The target is a bacterial plasmid stabilization system protein: MTPPRHRVIVRTEAEADLGDAAVWYEQKEPGLGRQFLVEIETAIVGAAENPFRYPCLRRKPEVRRVLLKRFPYRVFFIRRSDAIVVFRVLHGARHDREWRGNLPKD

The starting binder is an antibody Fv, numbered sequentially along each chain: VH: EVQLVESGGGLVQPGGSLRLSCAASGFTISRYSMHWVRQAPGKGLEWVAEFVSGLGATYYADSVKGRFTISADTSKNTAYLQMNSLRAEDTAVYYCARAPVPILVPDSYFGLDYWGQGTLVTVSS VL: DIQMTQSPSSLSASVGDRVTITCRASQSNDRFFAWYQQKPGKAPKLLIYSASTLQSGVPSRFSGSRSGTDFTLTISSLQPEDFATYYCQQFNSTTLTFGQGTKVEIK

This is the structural model for those sequences.
């Protein structure tokens, strides 16, 4: 029996983060941008299936983070009762203020 | 309703050129990969080319590299296939098809979920 | 080099028969594998994506499975409308490849 999956919401800011990273990787090597997006989607699906597996960085709102395996990127999401909200996707060298200043309202 | 309508097929001599169009409706091509797949008479399916939205990337089968160019015009919601240096073995029905781009379409997968009805290209002297 | 091979190339069957079609792929990732049905004079139709997930509107008599790099399409009880040619497809990071096709004919 598979547990119910949270709905996935990707905010515009996170879509832009993903696009910028994917374009950059694709310019480095054909197919690499596509591999990046596949790993991101795998990470997001895993978070939607069991968000509690991932470290909680803040309680109000409940912010959690997924680390990618092959790429030095962090996926930030808010867990809601029936959804996860992906709001930023940032390179591992970025400062925490970049995601703290972009928290979704409600 | 999702629809793909191909046009631009016809009879052309070897060495000639044609430009195929794939007009899309019911979705925006900017969030999807657009593909061309061809089928020679009595033969199986052969993938030809892909344009990946969001990345701006193009991919081609070895049999058409350097001769065919896939492109898109998002303002017209239309994909194109420019075919140059045509050969007899390029004779086929050319289908346009779409696939989701991961993450840009929730629950994405790597399958061609909608196809046009095809346009016939005949390369013959 | 592992190439994608589809077998059989054709088969004859009766309504009600169980039909099995196999593709050996170059990789074992379910997500990159799909099955299509094509009737004469028509465009192909997606049947199964991600190896085993039925596309909306596809009857439950169709199923897909994988063992290692061998992917299988099964029709549990063949119906008259199922006489068609079936194609497998795999995707790698830059290309798509179709199998050669399996023509299913009425006996």
């Amino acid at each position: 029996m598979t547990p119910p999956r949270h709905r996935v919401i990707v905010r515009t800011e996170a879509e832009a983060d993903l696009g910028d990273a994917a374009v950059w990787y694709e310019q480095k090597e054909p197919g690499l941008g596509r591999q990046f997006l596949v790993e991101i989607e795998t990470a997001i699906v895993g978070a939607a299936e069991n968000p509690f597996r991932y470290p909680c960085l803040r309680r109000k709102p409940e912010v959690r983070r997924v680390l990618l395996k092959r790429f030095p990127y962090r996926v930030f999401f808010i867990r809601r009762s029936d959804a996860i909200v992906v709001f930023r996707v940032l390179h591992g060298a970025r400062h925490d203020r970049e995601w703290r200043g972009n928290l979704p309202k409600d | 309703e999702v629809q793909l309508v191909e046009s631009g097929g016809g009879l052309v001599q070897p060495g000639g050129s044609l430009r195929l169009s794939c007009a899309a409706s019911g979705f925006t091509i900017s969030r999807y990969s657009m593909h061309w797949v061809r089928q020679a008479p009595g033969k199986g399916l052969e993938w030809v080319a892909e344009f990946v939205s969001g990345l701006g990337a193009t991919y081609y089968a070895d049999s058409v590299k350097g001769r065919f160019t896939i492109s898109a015009d998002t303002s017209k919601n239309t994909a194109y296939l420019q075919m140059n240096s045509l050969r007899a073995e390029d004779t086929a029905v050319y289908y346009c098809a779409r696939a989701p781009v991961p993450i840009l379409v929730p629950d994405s997968y790597f399958g061609l979920d909608y196809w046009g009805q095809g346009t016939l290209v005949t390369v013959s002297s | 080099d592992i190439q994608m091979t589809q077998s059989p190339s054709s088969l004859s069957a009766s309504v009600g028969d169980r039909v099995t079609i196999t593709c050996r792929a170059s990789q074992s990732n379910d997500r990159f594998f799909a099955w299509y049905q094509q009737k004469p004079g028509k465009a192909p139709k997606l049947l199964i994506y991600s190896a085993s997930t039925l596309q909306s509107g596809v009857p439950s008599r169709f199923s897909g499975s994988r063992s290692g790099t061998d992917f299988t399409l099964t029709i549990s009880s063949l119906q008259p409308e199922d006489f068609a040619t079936y194609y497998c497809q795999q995707f790698n990071s830059t290309t798509l490849t179709f199998g050669q096709g399996t023509k299913v004919e009425i006996k």

All structures and outcomes here are computed predictions, untested by experiment.

Heavy P106, in CDR-H3, has no steady contact with the target. If only edits expected to improve binding are worth keeping, does P106→L qualify?

Prediction: It qualifies; binding rises sharply, and this design becomes the parent sequence. Leucine reaches target V8, and heavy I103 gains a backbone hydrogen bond to target E41, although heavy R31 loses its salt bridge to target E15. Added hydrophobic contact and a loop freed from proline's constraint probably both help.

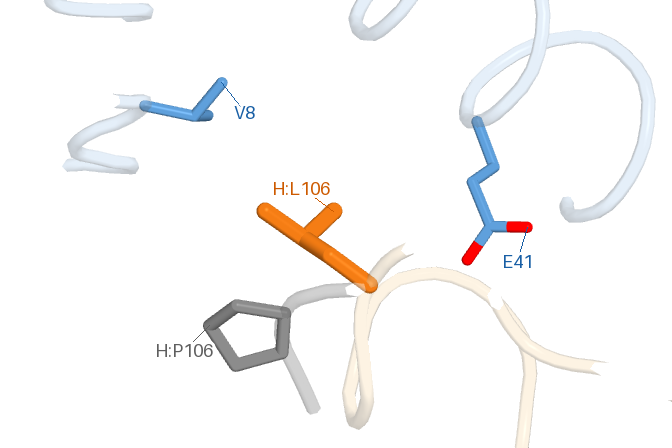
Heavy P106→L near target V8 and E41, with the old side chain gray, the new one orange and target residues blue. Only one of the repeated predictions is pictured each time, with dashes for its possible hydrogen bonds; the text follows the consensus of the predictions, so the two can differ.

Heavy D107 forms a salt bridge with target R5 and a backbone hydrogen bond with target E41. True or false: relative to the parent sequence, D107→R is expected to favor binding.

Prediction: False; it strongly disfavors binding. The backbone bond survives, but the salt bridge disappears. The reversed charge probably turns attraction to target R5 into repulsion.

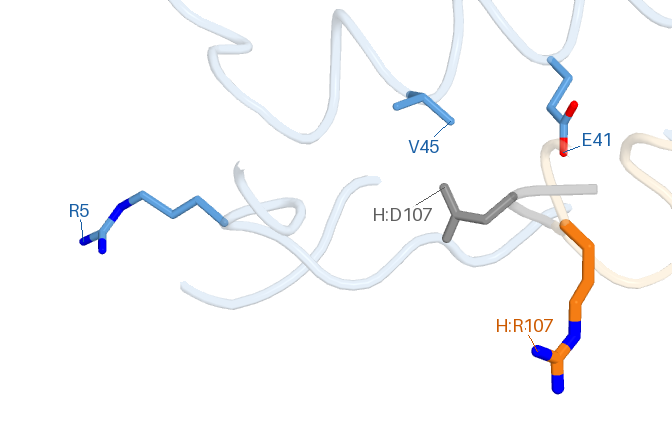
Heavy D107→R with target R5, E41 and V45.

Heavy F110, in CDR-H3, rests against target R34 and V38. Does F110→Y make the modelled association less stable?

Prediction: Yes, it becomes less stable. Tyrosine keeps target V38 but loses R34, suggesting that the site has little room for an added hydroxyl.

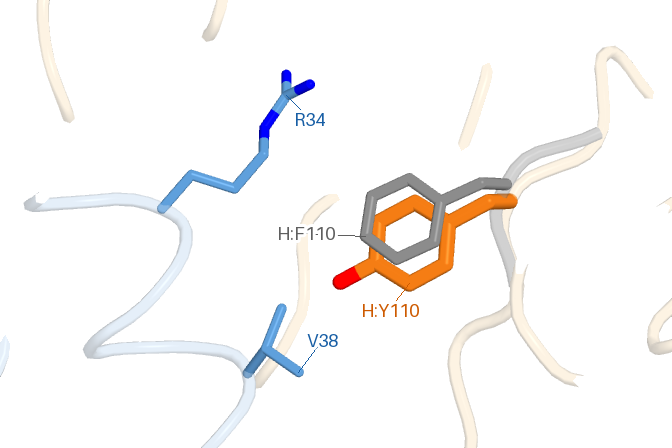
Heavy F110→Y with target R34 and V38.

Heavy S108 hydrogen-bonds to target E41 through both backbone and side chain. Does S108→W earn a place by improving predicted binding?

Prediction: It doesn't; binding falls steeply. Tryptophan lies against target E41 without those bonds, and heavy I103 loses its own bond to that glutamate. The bulky ring likely disrupts a close polar fit.

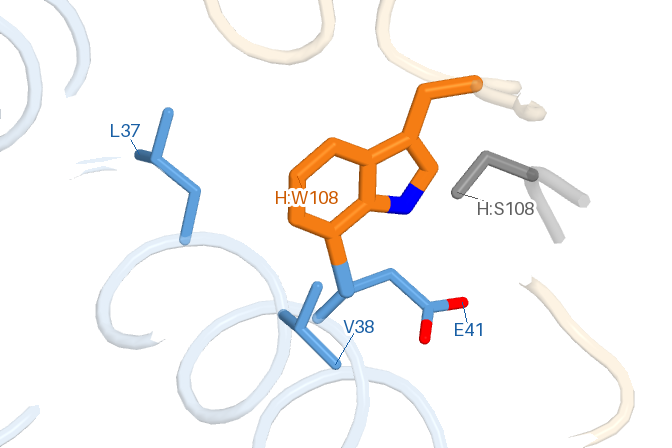
Heavy S108→W with target L37, V38 and E41.

Heavy Y59, in CDR-H2, hydrogen-bonds to target E26 and leans on target R34. True or false: Y59→K should favor binding in the model.

Prediction: False; it strongly disfavors binding. The complex has no reliable placement, so new contacts cannot be read. Lysine could in principle pair with target E26, but it may be a poor substitute for a ring beside the positive R34.

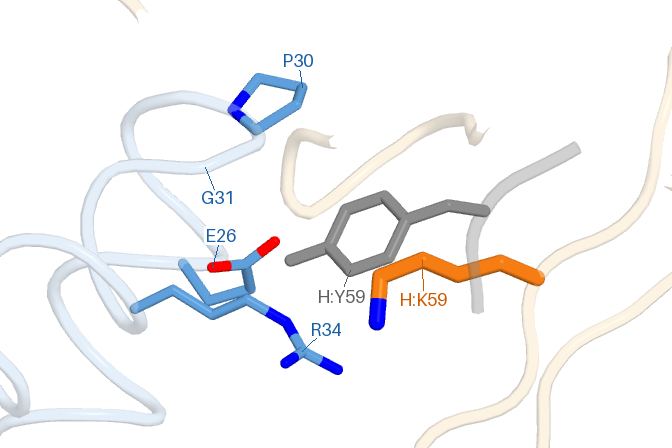
Heavy Y59→K with target E26, P30, G31 and R34.

Heavy L55, in CDR-H2, nestles against target A22, R34 and L37. Does L55→K destabilize the predicted complex?

Prediction: Yes, greatly. Lysine retains only target L37, and nearby heavy A57 loses touch with target E26. A positive charge probably suits neither this largely nonpolar patch nor the neighboring arginine.

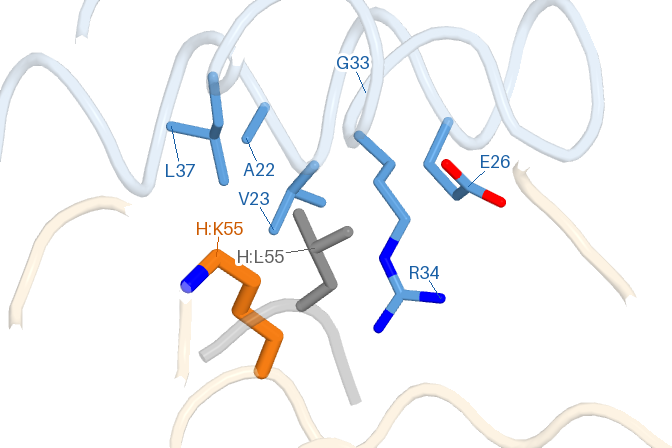
Heavy L55→K with target A22, V23, E26, G33, R34 and L37.

Heavy F110 contacts target R34 and V38 in the parent sequence. Does F110→W qualify as a gain in predicted binding?

Prediction: It doesn't; binding goes down. Tryptophan keeps both partners, while light S93 loses target G31. The contacts do not clearly explain the drop, but the tyrosine and tryptophan results together suggest a space sized for phenylalanine.

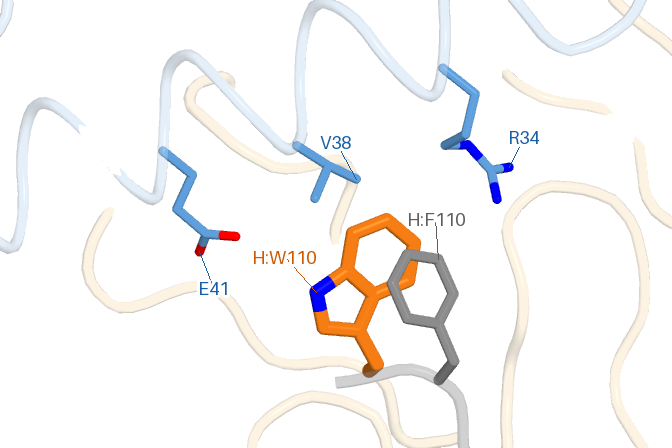
Heavy F110→W with target R34, V38 and E41.

Heavy S108 offers its backbone and hydroxyl to target E41. True or false: S108→L is expected to favor binding.

Prediction: False; it disfavors binding. Leucine touches target V38 and E41 and preserves the backbone bond, which may explain why it costs less than tryptophan. Its nonpolar contacts apparently cannot replace the hydroxyl's hydrogen bond.

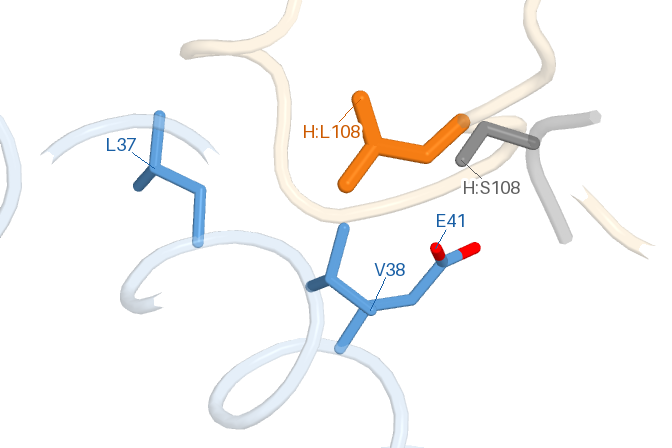
Heavy S108→L with target L37, V38 and E41.

Heavy V105 only grazes target E41. Does V105→S make the computed association less stable?

Prediction: Yes, stability falls. Serine makes no lasting contact, heavy P102 loses target V38, and heavy I103 loses its backbone bond to target E41. The branched valine may help hold CDR-H3 in shape.

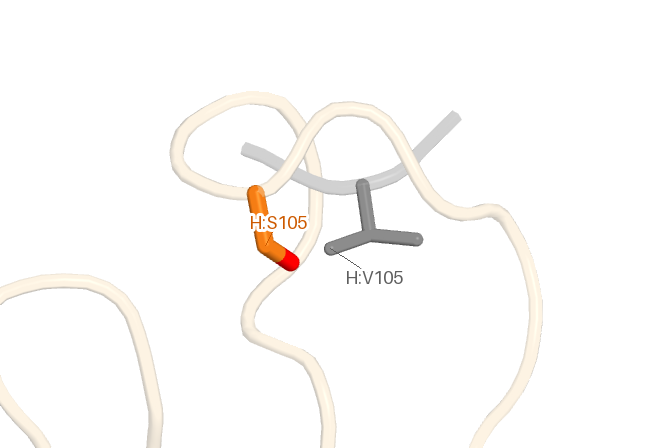
Heavy V105→S, with no target residue close enough to draw.

Heavy S108 is hydrogen-bonded to the acidic target E41. Is S108→R worth keeping for better predicted binding?

Prediction: It isn't; binding drops sharply. Arginine finds no steady partner, and heavy I103 also lets go of target E41. Despite the complementary charge, it seems too long for a position where serine outperforms each larger replacement.

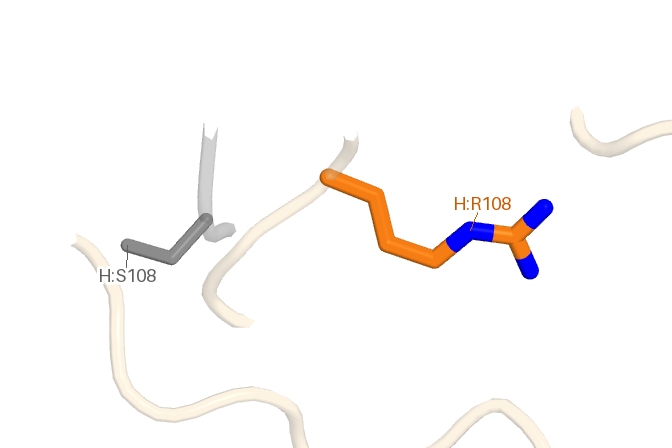
Heavy S108→R, with the old binder laid onto the new pose and no target residue close enough to draw.

Heavy P102, in CDR-H3, sits against target L37 and V38. True or false: P102→S should favor binding in the model.

Prediction: False; it strongly disfavors binding. Serine merely brushes target L37 and E41, while heavy I103 loses target I40 and its bond to E41. Proline probably supplies both a nonpolar surface and the stiffness that positions its neighbor.

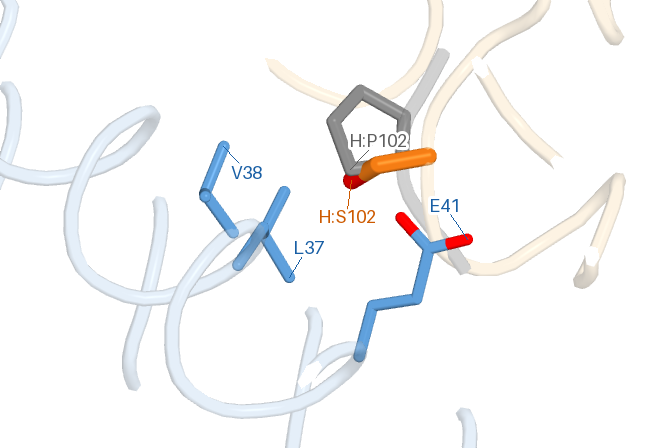
Heavy P102→S with target L37, V38 and E41.

Light R31, in CDR-L1, forms a salt bridge with target E41. Does R31→K make the predicted association less stable?

Prediction: No, stability is about the same, and the parent sequence keeps arginine. Lysine preserves the salt bridge and also touches target V38. Either positive side chain appears to serve.

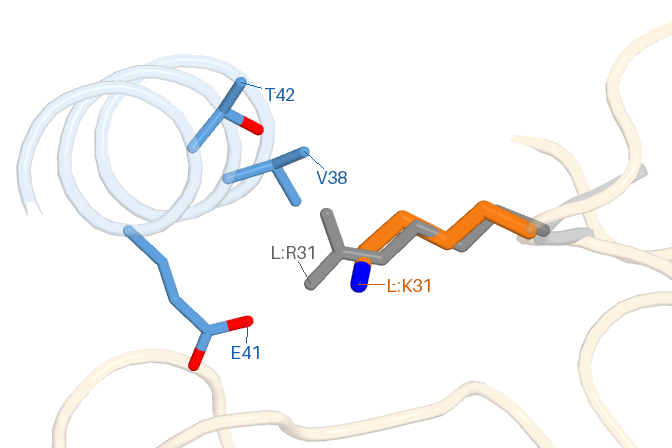
Light R31→K with target V38, E41 and T42.

Heavy G54, in CDR-H2, makes only glancing contact with target V23. If the requirement is better predicted binding, does G54→F qualify?

Prediction: It qualifies; binding rises greatly, and this design becomes the parent sequence, carrying heavy G54→F/P106→L. The ring lies against target E15, L18, G19 and L37, and heavy R31 regains its salt bridge to target E15. Phenylalanine likely covers helical surface that glycine leaves open, with the tiny target G19 allowing a close approach.

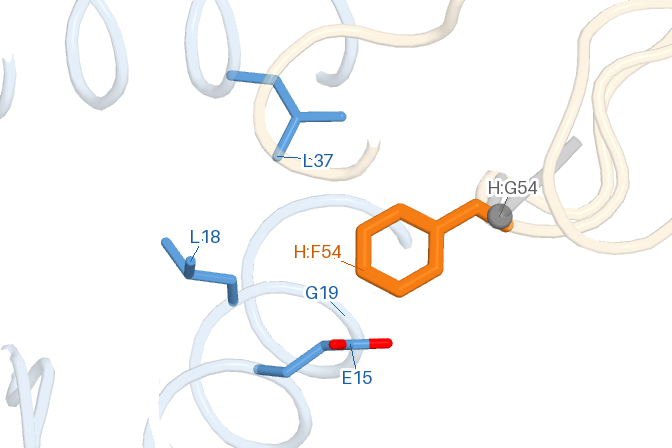
Heavy G54→F with target E15, L18, G19 and L37.

Light N92, in CDR-L3, has no lasting target contact. True or false: N92→S is expected to favor binding.

Prediction: False; binding is essentially unaffected, and the edit is not kept. Serine also finds no partner. Neighboring light S93 loses target G31 and its hydrogen bond to target Q35, so those contacts may contribute little.

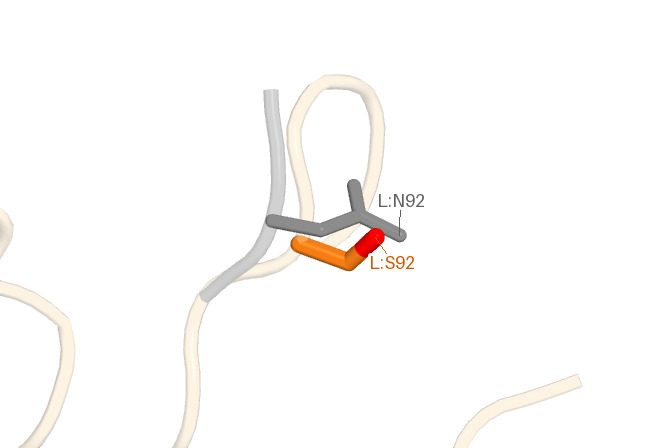
Light N92→S, with no target residue close enough to draw.

Heavy E50, in CDR-H2, forms a salt bridge with target R34. Does E50→N destabilize the modelled complex?

Prediction: Yes, it becomes less stable. Asparagine and heavy S33 both hydrogen-bond to target R34, but heavy Y59 loses contact with it. A shorter, neutral side chain probably holds the arginine less well.

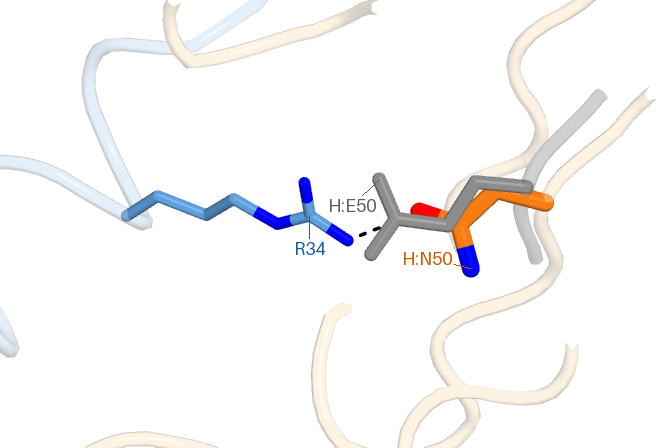
Heavy E50→N with target R34.

Heavy E50 pairs its negative charge with target R34 in the parent sequence. Does E50→D earn a place by improving predicted binding?

Prediction: It doesn't; binding goes down. The salt bridge remains, while heavy I103 trades target I40 for V10. Aspartate and asparagine are both shorter than glutamate, so reach likely matters and charge alone is not enough.

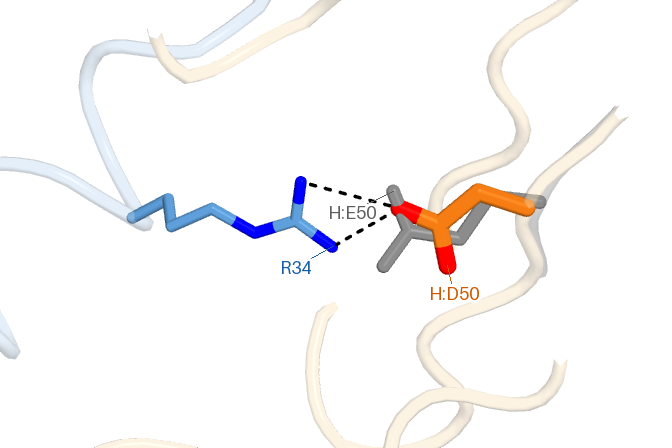
Heavy E50→D with target R34.

Light F91, in CDR-L3, rests against target R34. True or false: F91→Q should favor binding in the model.

Prediction: False; binding hardly changes, and phenylalanine stays. Glutamine only skims target R34, while heavy P102 picks up target E41. The ring seems dispensable, perhaps because heavy-chain residues already surround the arginine.

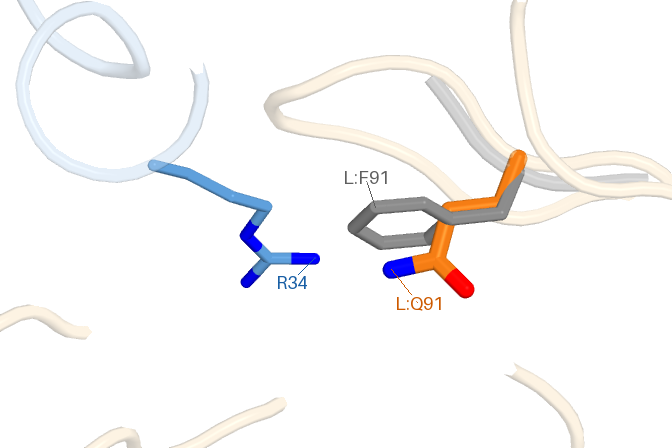
Light F91→Q with target R34.

Light F32, in CDR-L1, has no steady target contact in the parent sequence. Does F32→W make the computed association less stable?

Prediction: No, stability is about the same, and the edit is not adopted. Tryptophan makes no lasting contact either, and nearby changes are mixed: light R31 gains target V38, while light S93 loses its bond to target Q35. A larger ring seems to add nothing when it does not engage the target.

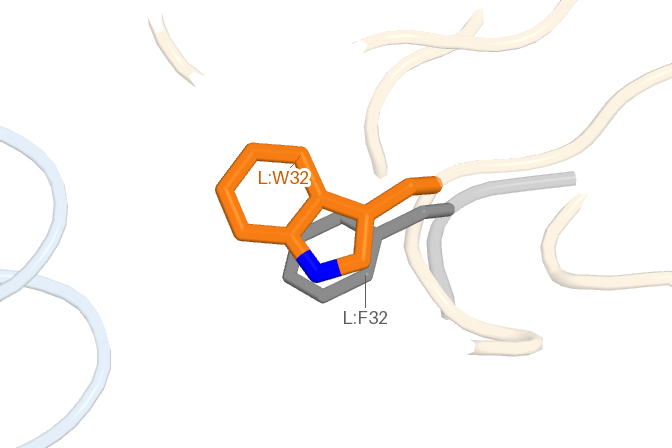
Light F32→W, with no target residue close enough to draw.

The best design overall carries heavy G54→F/P106→L. It is predicted to bind far better than the starting antibody, with a confidently modelled interface.

Its sequence is: VH: EVQLVESGGGLVQPGGSLRLSCAASGFTISRYSMHWVRQAPGKGLEWVAEFVSFLGATYYADSVKGRFTISADTSKNTAYLQMNSLRAEDTAVYYCARAPVPILVLDSYFGLDYWGQGTLVTVSS VL: DIQMTQSPSSLSASVGDRVTITCRASQSNDRFFAWYQQKPGKAPKLLIYSASTLQSGVPSRFSGSRSGTDFTLTISSLQPEDFATYYCQQFNSTTLTFGQGTKVEIK

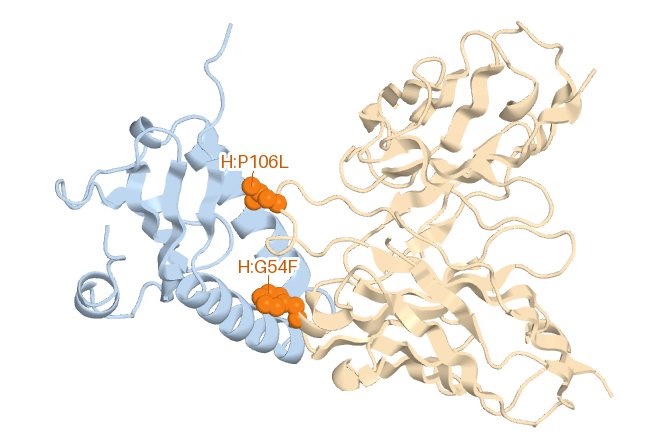
The whole final complex, with the target pale blue, the binder pale orange, and the changed side chains of heavy F54 and L106 as orange spheres.

The predictions favor a binder that covers the target's nonpolar surface, mainly with CDR-H2 and CDR-H3. They favor phenylalanine at heavy 54 over target L18, G19 and L37, leucine at heavy 55 against target A22 and L37, and leucine at heavy 106 reaching target V8 and V45. Heavy P102 and a phenylalanine at heavy 110 cover target V38, while heavy I103 lies against target L18, I40 and I44, probably with indirect support from heavy V105.

Around this surface, the target's charged residues call for well-fitted partners: glutamate at heavy 50 for target R34, aspartate at heavy 107 for target R5, and tyrosine at heavy 59 for target E26. Target E41 is best served by a small serine at heavy 108 and by the CDR-H3 backbone, with either arginine or lysine at light 31. Light 32, 91 and 92 tolerate the edits tried but gain nothing from them.

The predictions argue against positive side chains at heavy 55, 59 and 107, extra bulk at heavy 108 and 110, a shorter side chain at heavy 50, and serine at heavy 102 or 105. The gains they show come from placing hydrophobic side chains where the old residue makes little contact and nonpolar target surface lies within reach.